# Mutating a nanobody against a peptidase S26 domain-containing protein

The target, a peptidase S26 domain-containing protein from Alphaproteobacteria: MSDPVVIPLSAVASQTVLVPLSSQSIQLDIAQLATGLFMNITLNGTLVMAGVLCQDRTWIVRKSYFGLPGDLVFVDTMGTDDPDYSGLGKRYLLYYQEGQNV

The starting nanobody: DVQLVESGGGLVQAGGSLRLSCAASGFTFKYLVMYWGRQAPGKGREWVSGINYNGGETYYADSVKGRFTISRDNAKNTLYLQMNNLKPEDTALYYCARQATITSYDYYWGQGTQVTVSS

This is the structural model for those sequences.
């Protein structure tokens, strides 16, 4: 059971983050829309998830069959609010948990 | 094994200062939000302060805001609480804490360090 890893984010409305997780090349596209914060996940150059609504303490991928042996989750460190761009990397943290694959 | 060991408590006169430390081991300290809580005799635990994984955001209960300062040294796996202008109502057993998992509201708590503020 590995420790979670924080993925540093900027407090901006749109960003692309490239990060190695579990020896995989992961691209996260994160964008603020009027209805919420949304994420696309590209794994080793292949888009595997698109338009995922980011919600507090709600696992994003939920399936290991796409080749990622873990999952992503946002956490509101001050409450239970869903993340928005102005608090990214501060109030709202993105974690990767290797071994999380429900 | 998660371990959280508090130190730095003691007896201090009202208006005085103390600095608490919490030594952390058994987990990757630098990625987790850390907290201080306290428990006065005969009362439930209350949250005192919290600090983001990199120290970039800090949170305080209204009763301690402006008097207490939370900080962390990720190179030493240590959490701190600087307590200034102490009042008798600050008398309590002080605990450091982390969430049991990153998505839960359950916590791992340390053993605590006693702070006693005399008038």
């Amino acid at each position: 059971m590995s420790d979670p890893v924080v993925i540093p984010l900027s407090a901006v409305a749109s960003q692309t983050v490239l990060v190695p997780l579990s020896s995989q090349s992961i691209q996260l596209d994160i964008a603020q829309l009027a209805t919420g914060l949304f994420m696309n996940i590209t794994l080793n150059g292949t888009l595997v998830m698109a338009g995922v609504l980011c919600q507090d303490r709600t696992w994003i991928v939920r399936k290991s069959y796409f080749g990622l042996p873990g999952d992503l989750v946002f956490v509101d460190t001050m409450g239970t609010d869903d993340p928005d761009y102005s608090g990214l990397g501060k109030r709202y943290l993105l974690y990767y948990q290797e071994g999380q694959n429900v | 094994d998660v371990q959280l060991v508090e130190s730095g408590g003691g007896l201090v006169q009202a208006g005085g200062s103390l600095r608490l430390s919490c030594a952390a081991s058994g987990f990757t300290f630098k990625y987790l939000v850390m907290y201080w809580g306290r428990q006065a005799p005969g009362k439930g635990r209350e949250w005192v302060s919290g600090i983001n994984y990199n120290g970039g955001e800090t949170y305080y209960a209204d009763s301690v805001k402006g008097r207490f300062t939370i900080s962390r040294d990720n190179a030493k796996n240590t959490l701190y609480l600087q307590m200034n202008n102490l009042k008798p109502e600050d008398t309590a057993l002080y605990y450091c804490a982390r969430q049991a998992t990153i998505t839960s509201y359950d916590y791992y708590w340390g053993q605590g360090t006693q702070v006693t503020v005399s008038s």

The target site combines strand residues (Val73, Leu93, Tyr95) with loops. The nanobody's CDR1 meets target Asp3, Val5, Val6, Thr77 and Tyr95, CDR2 reaches target Met78, Lys90 and Leu93, and CDR3 covers the region around target Arg57, Trp59 and Val73. Numbering is sequential along each chain and follows no antibody scheme.

All structures and binding effects here are computed predictions; none is measured. Each trial mutates the template, meaning the best design so far.

## Trial 1: alanine in place of Glu57, valine in place of Ile102

Q: What comes of shortening side chains in both CDR2 and CDR3?

A: Predicted binding is about the same, so the template stays. Ala57 still touches target Lys90, while Val102 keeps target Pro4 and Tyr95 but loses Val73. Binder Asn52 also loses its hydrogen bond to the target's Lys90 backbone.

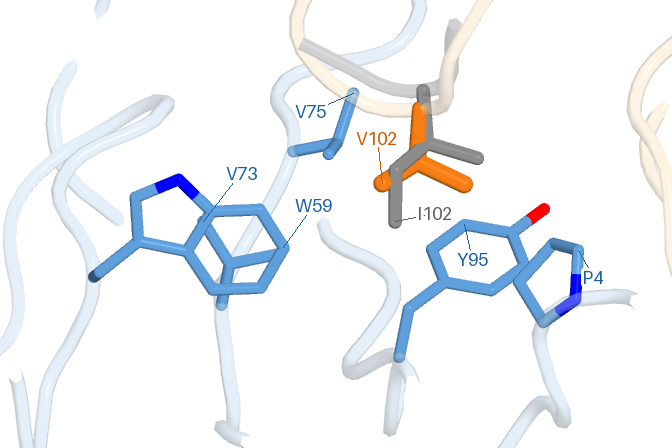
Valine (orange) in place of Ile102 (gray), with target Pro4, Val73 and Tyr95 (blue). In every panel, a dashed line is a polar contact in that particular model; the text follows the consensus of the predictions, so the two can differ.

## Trial 2: tryptophan in place of Leu32

Q: How does a large aromatic ring fare in CDR1?

A: It is predicted to boost binding and joins the template. Leucine only grazes target Pro4 and Tyr95, whereas tryptophan rests against Pro4. Its broad face plausibly suits the proline ring.

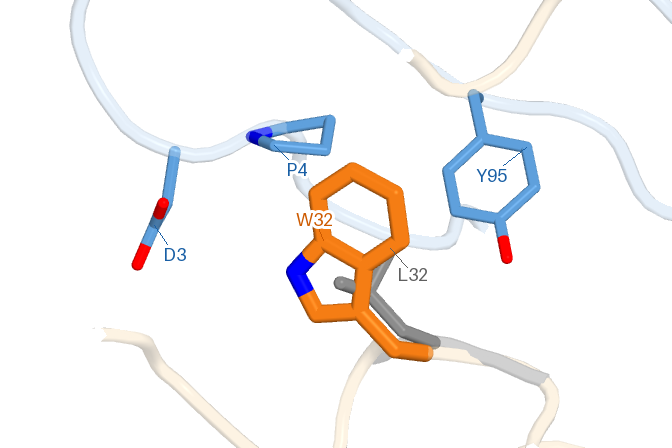
Tryptophan in place of Leu32, with target Asp3, Pro4 and Tyr95.

## Trial 3: glutamine in place of Tyr31, valine in place of Ile102

Q: What about an amide in CDR1 alongside the shorter CDR3 residue?

A: The modelled interface improves, and both mutations are kept. Gln31 retains the backbone hydrogen bond to target Tyr95 and trades packing against target Val6 for a hydrogen bond to its backbone. Val102 again gives up target Val73. The new bond may explain the gain, but neither mutation is tested alone.

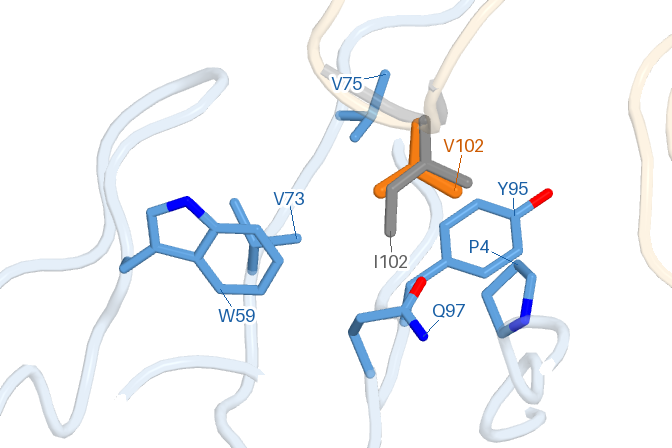
Valine in place of Ile102, with target Pro4, Trp59, Val73 and Tyr95.

## Trial 4: proline in place of Val33

Q: What does a constrained backbone do for CDR1?

A: Proline is predicted to boost binding and is carried forward. It sits against target Thr77 just as valine does, and the binder's framework Trp47 now reaches target Met78. Proline may hold the loop in a shape that fits the site.

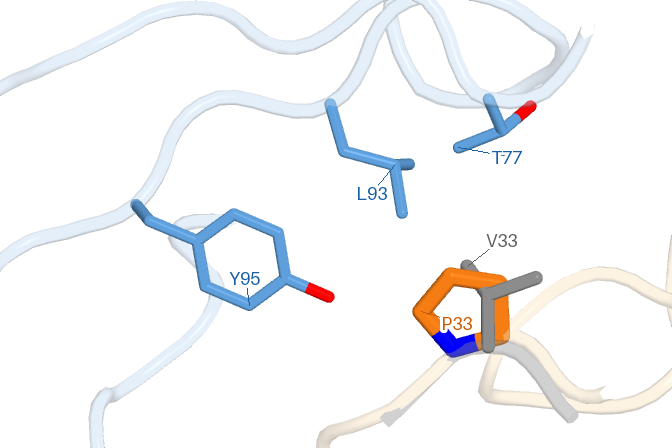
Proline in place of Val33, with target Thr77, Leu93 and Tyr95.

## Trial 5: phenylalanine in place of Gln31, leucine in place of Trp32

Q: Suppose the aromatic ring sits one position earlier?

A: The modelled interface deteriorates sharply, and the template stands. Phe31 lies against target Val5 and Val6, but its ring cannot hydrogen-bond to the Val6 backbone. Leu32 contacts target Tyr95 instead of Pro4, and binder Asn52 loses its bonds to target Gly89 and Lys90. Either mutation could contribute.

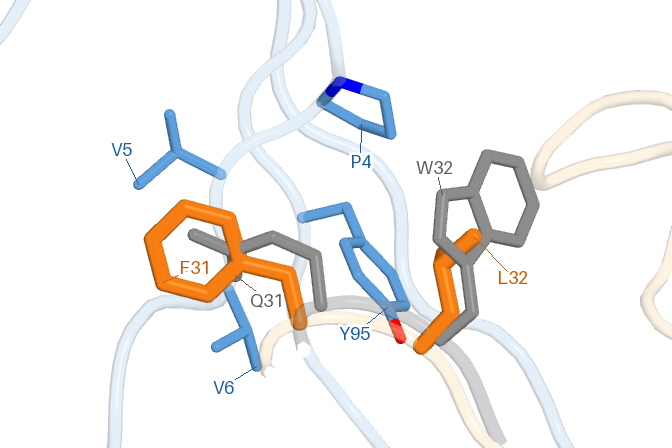
Phenylalanine in place of Gln31 and leucine in place of Trp32, with target Pro4, Val5, Val6 and Tyr95.

## Trial 6: alanine in place of Glu57

Q: Does a negative charge in CDR2 matter here?

A: Predicted binding hardly moves, and the template keeps glutamate. Both residues touch target Lys90, suggesting that charge pairing adds little. Binder Trp47's contact with target Met78 and binder Asn52's bond to target Lys90 disappear without evident cost.

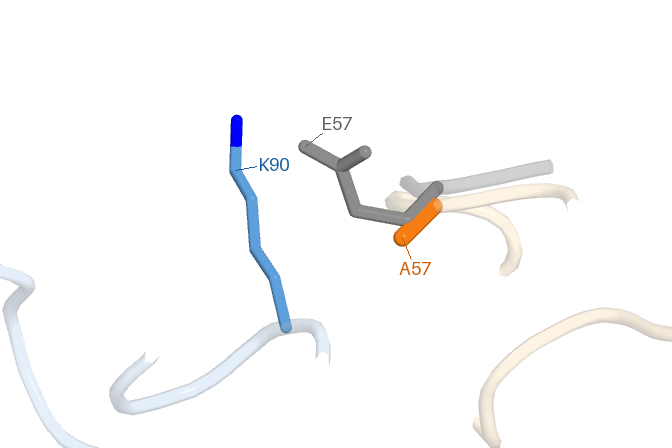
Alanine in place of Glu57, with target Lys90.

## Trial 7: tyrosine in place of Gln31, proline in place of Gln99

Q: What follows when two glutamines give way to rings?

A: The pair is predicted to diminish binding and is dropped. Tyr31 swaps the hydrogen bond to target Val6 for packing, and Pro99 loses glutamine's faint contact with target Arg57 and Val75. Binder Asn52 loses both its bonds to the target backbone. The pattern echoes trial 5, though proline could also disturb CDR3.

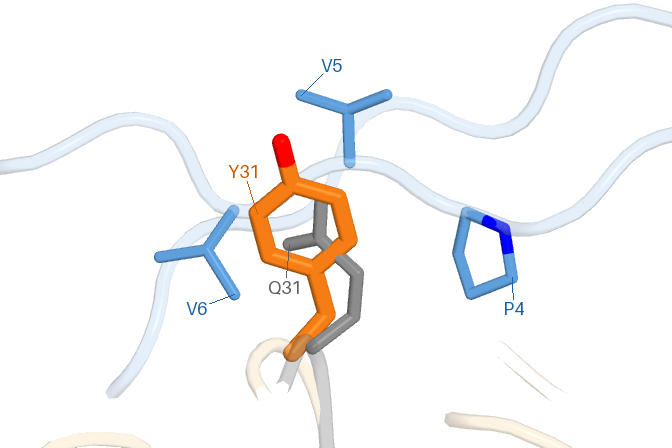
Tyrosine in place of Gln31, with target Pro4, Val5 and Val6.

## Trial 8: valine in place of Tyr105

Q: How much depends on this CDR3 ring?

A: The modelled interface holds roughly steady, and the template is unchanged. Tyrosine lies against target Arg57 and Thr80, while valine merely brushes Arg57. That packing appears dispensable.

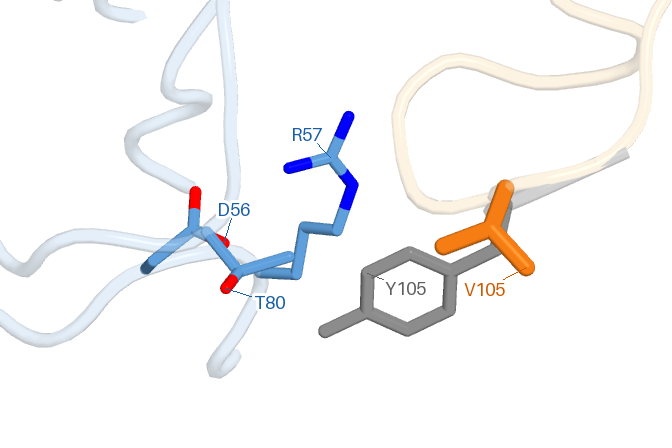
Valine in place of Tyr105, with target Asp56, Arg57 and Thr80.

## Trial 9: histidine in place of Pro33, tyrosine in place of Ser104

Q: What happens with more bulk in CDR1 and CDR3?

A: This is predicted to diminish binding greatly, and neither mutation is kept. In the template, Pro33 meets target Thr77 and Ser104 skims target Arg57. The variant cannot be placed reliably on the target, so its contacts offer no explanation.

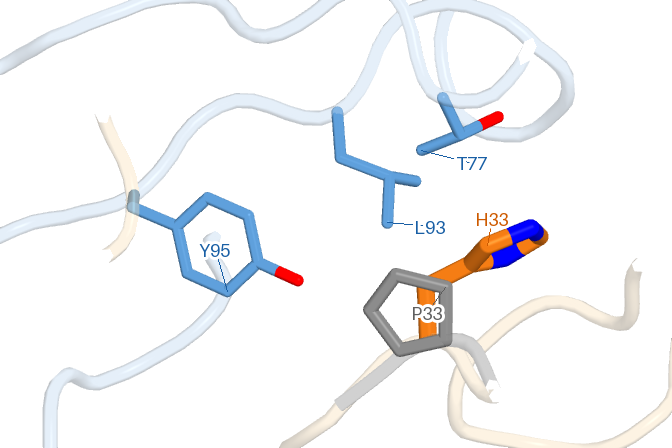
Histidine in place of Pro33, with target Thr77, Leu93 and Tyr95.

## Trial 10: methionine in place of Tyr53, isoleucine in place of Val102

Q: How does the site respond to two nonpolar replacements?

A: The modelled interface deteriorates markedly, so the template remains. Met53 still touches target Val6 and Leu93, and Ile102 adds target Val73. Elsewhere, the binder loses packing with target Met78 and hydrogen bonds to target Gly89 and Arg57. It may sit differently overall, though which mutation is responsible is unclear.

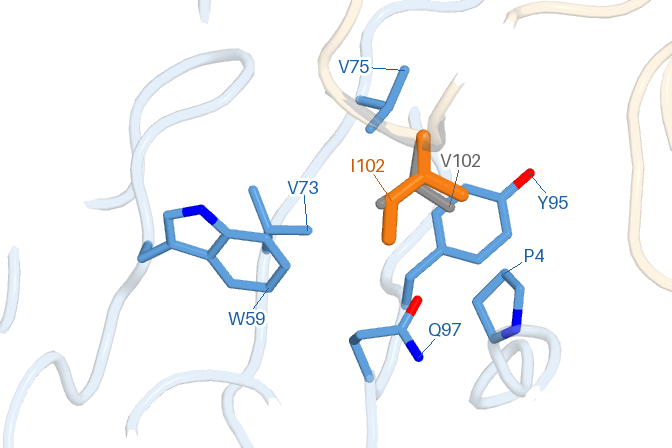
Isoleucine in place of Val102, with target Pro4, Trp59, Val73 and Tyr95.

## Trial 11: glycine in place of Pro33

Q: What if the most constrained residue becomes the most flexible?

A: Glycine is predicted to diminish binding substantially, and proline stays. Packing against target Thr77 gives way to a glancing contact with target Tyr95. Binder Trp47 leaves target Met78, and binder Asn52 loses both hydrogen bonds. A missing side chain and a looser loop are both plausible causes.

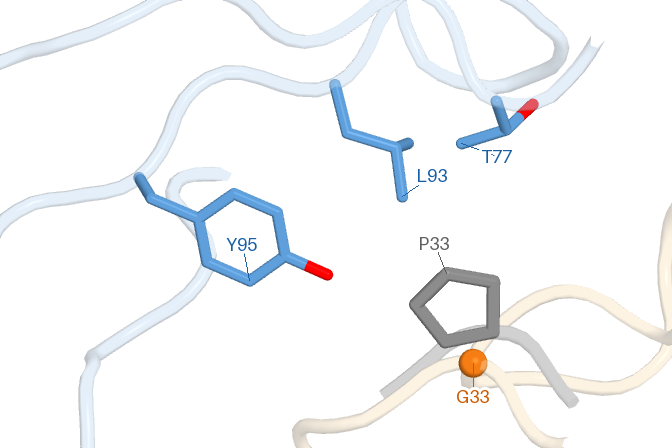
Glycine in place of Pro33, with target Thr77, Leu93 and Tyr95.

## Trial 12: leucine in place of Trp32

Q: With both neighbours changed since trial 2, how does leucine compare?

A: The modelled interface deteriorates, so tryptophan is retained. Leucine settles against target Tyr95 rather than Pro4, and binder Thr103 loses its backbone bond to target Arg57. Binder Gln31 gains contact with target Val5, apparently too little to compensate.

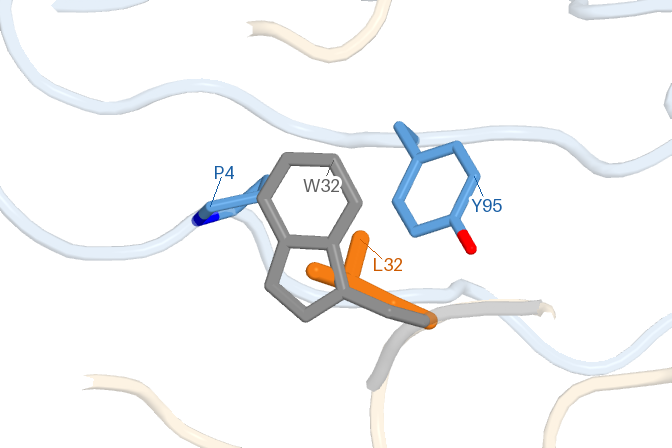
Leucine in place of Trp32, with target Pro4 and Tyr95.

## Trial 13: alanine in place of Tyr53, asparagine in place of Ser104

Q: What results from removing a CDR2 ring and adding a CDR3 amide?

A: Together they are predicted to diminish binding severely, and both are discarded. No trustworthy model of the complex emerges. Losing the ring that covers target Val6 and Leu93 is a reasonable suspect, but the change beside target Arg57 cannot be excluded.

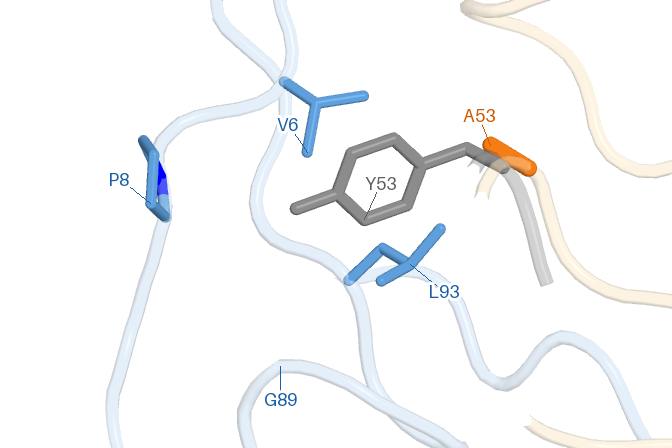
Alanine in place of Tyr53, with target Val6, Pro8, Gly89 and Leu93.

## Trial 14: leucine in place of Trp32, alanine in place of Glu57

Q: How do these two mutations behave together?

A: The modelled interface deteriorates, leaving the template as it is. Leu32 again exchanges target Pro4 for Tyr95, Ala57 stays on target Lys90, and binder Trp47 loses target Met78. Trials 6 and 12 point to leucine as the likely cause.

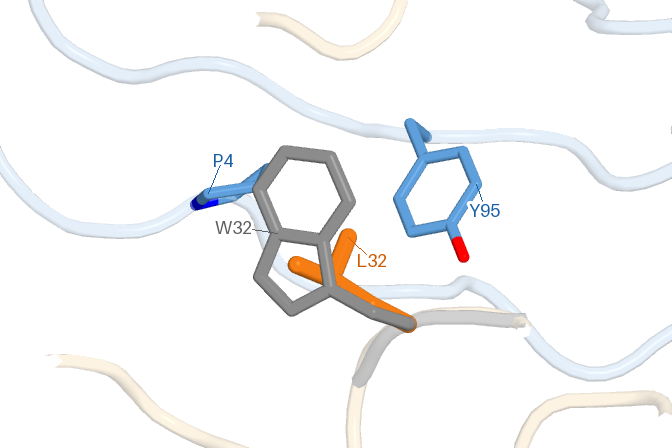
Leucine in place of Trp32, with target Pro4 and Tyr95.

## Trial 15: isoleucine in place of Thr103

Q: Does trading a CDR3 hydroxyl for more hydrocarbon matter?

A: Predicted binding is essentially level, and threonine remains. Both residues contact target Arg57, Trp59 and Val73. The hydrogen bond to Arg57 comes from the binder's backbone, so it needs no hydroxyl.

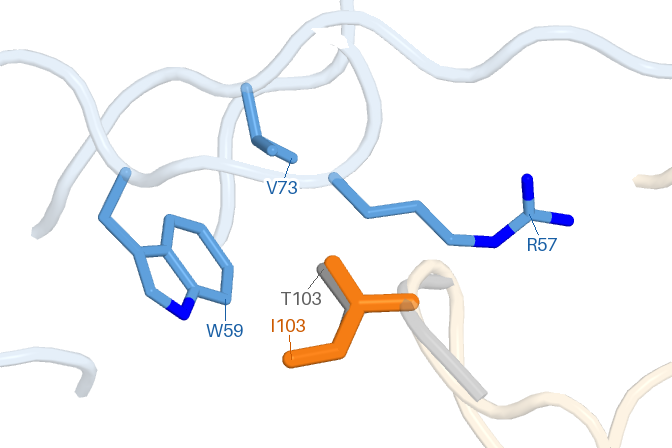
Isoleucine in place of Thr103, with target Arg57, Trp59 and Val73.

## Trial 16: phenylalanine in place of Val102

Q: What does an aromatic ring do at this CDR3 position?

A: It is predicted to diminish binding and is not adopted. Phenylalanine keeps target Pro4 and Tyr95 and reaches Val73 and Val75, but leaves Trp59. Hydrogen bonds appear to target Thr77 and Arg57, while others to target Asp3 and Gly89 vanish. The extra bulk may shift the binder.

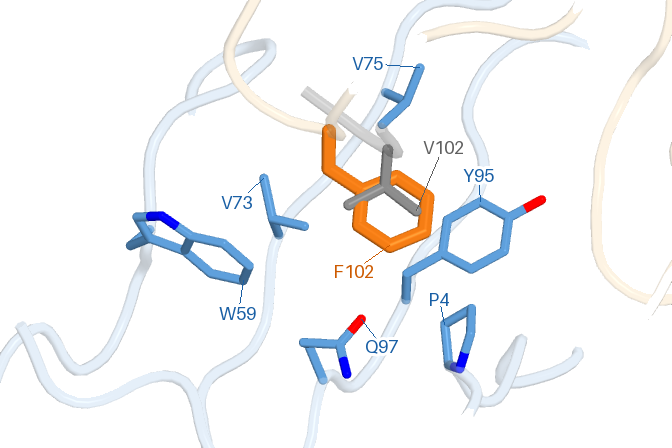
Phenylalanine in place of Val102, with target Pro4, Trp59, Val73, Val75 and Tyr95.

## What this target wants from a binder

The best design overall is the template from trial 4: DVQLVESGGGLVQAGGSLRLSCAASGFTFKQWPMYWGRQAPGKGREWVSGINYNGGETYYADSVKGRFTISRDNAKNTLYLQMNNLKPEDTALYYCARQATVTSYDYYWGQGTQVTVSS

With Gln31, Trp32, Pro33 and Val102, it is predicted to bind far better than the start, and its interface is modelled with confidence.

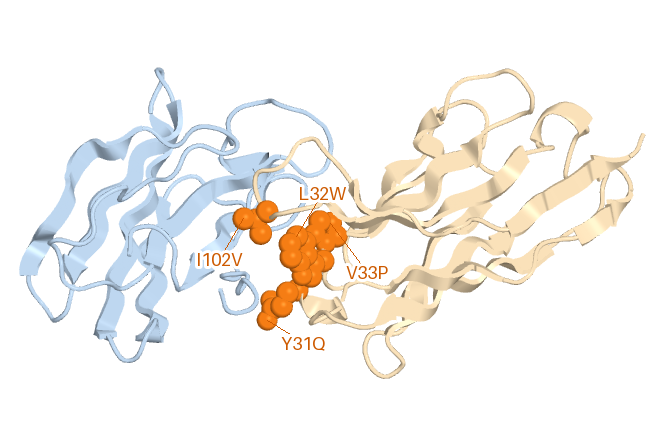
The final complex, with the target pale blue, the binder pale orange and side chains that differ from the start as orange spheres.

The clearest preferences lie in CDR1. The predictions favor a broad tryptophan ring at binder position 32 against target Pro4, and a rigid proline at 33 against target Thr77, each supported by single mutations. They also favor glutamine at 31, whose amide bonds to the target's Val6 backbone, and tyrosine at 53 over target Val6 and Leu93, although that evidence comes only from paired mutations. At binder position 102, compact valine is preferred to phenylalanine, while any edge over isoleucine is unresolved.

Binder Thr28 and Asn52 supply hydrogen bonds but are never mutated, so their importance is untested. Binder positions 57, 103 and 105 tolerate the replacements tried.

The predictions argue against leucine at 32, glycine at 33 and aromatic bulk at 102, and more tentatively against adding a ring at 31 or removing the one at 53. They favor side chains that fit their own patch while preserving the binder's other contacts; simply touching more target residues is no assurance of better predicted binding.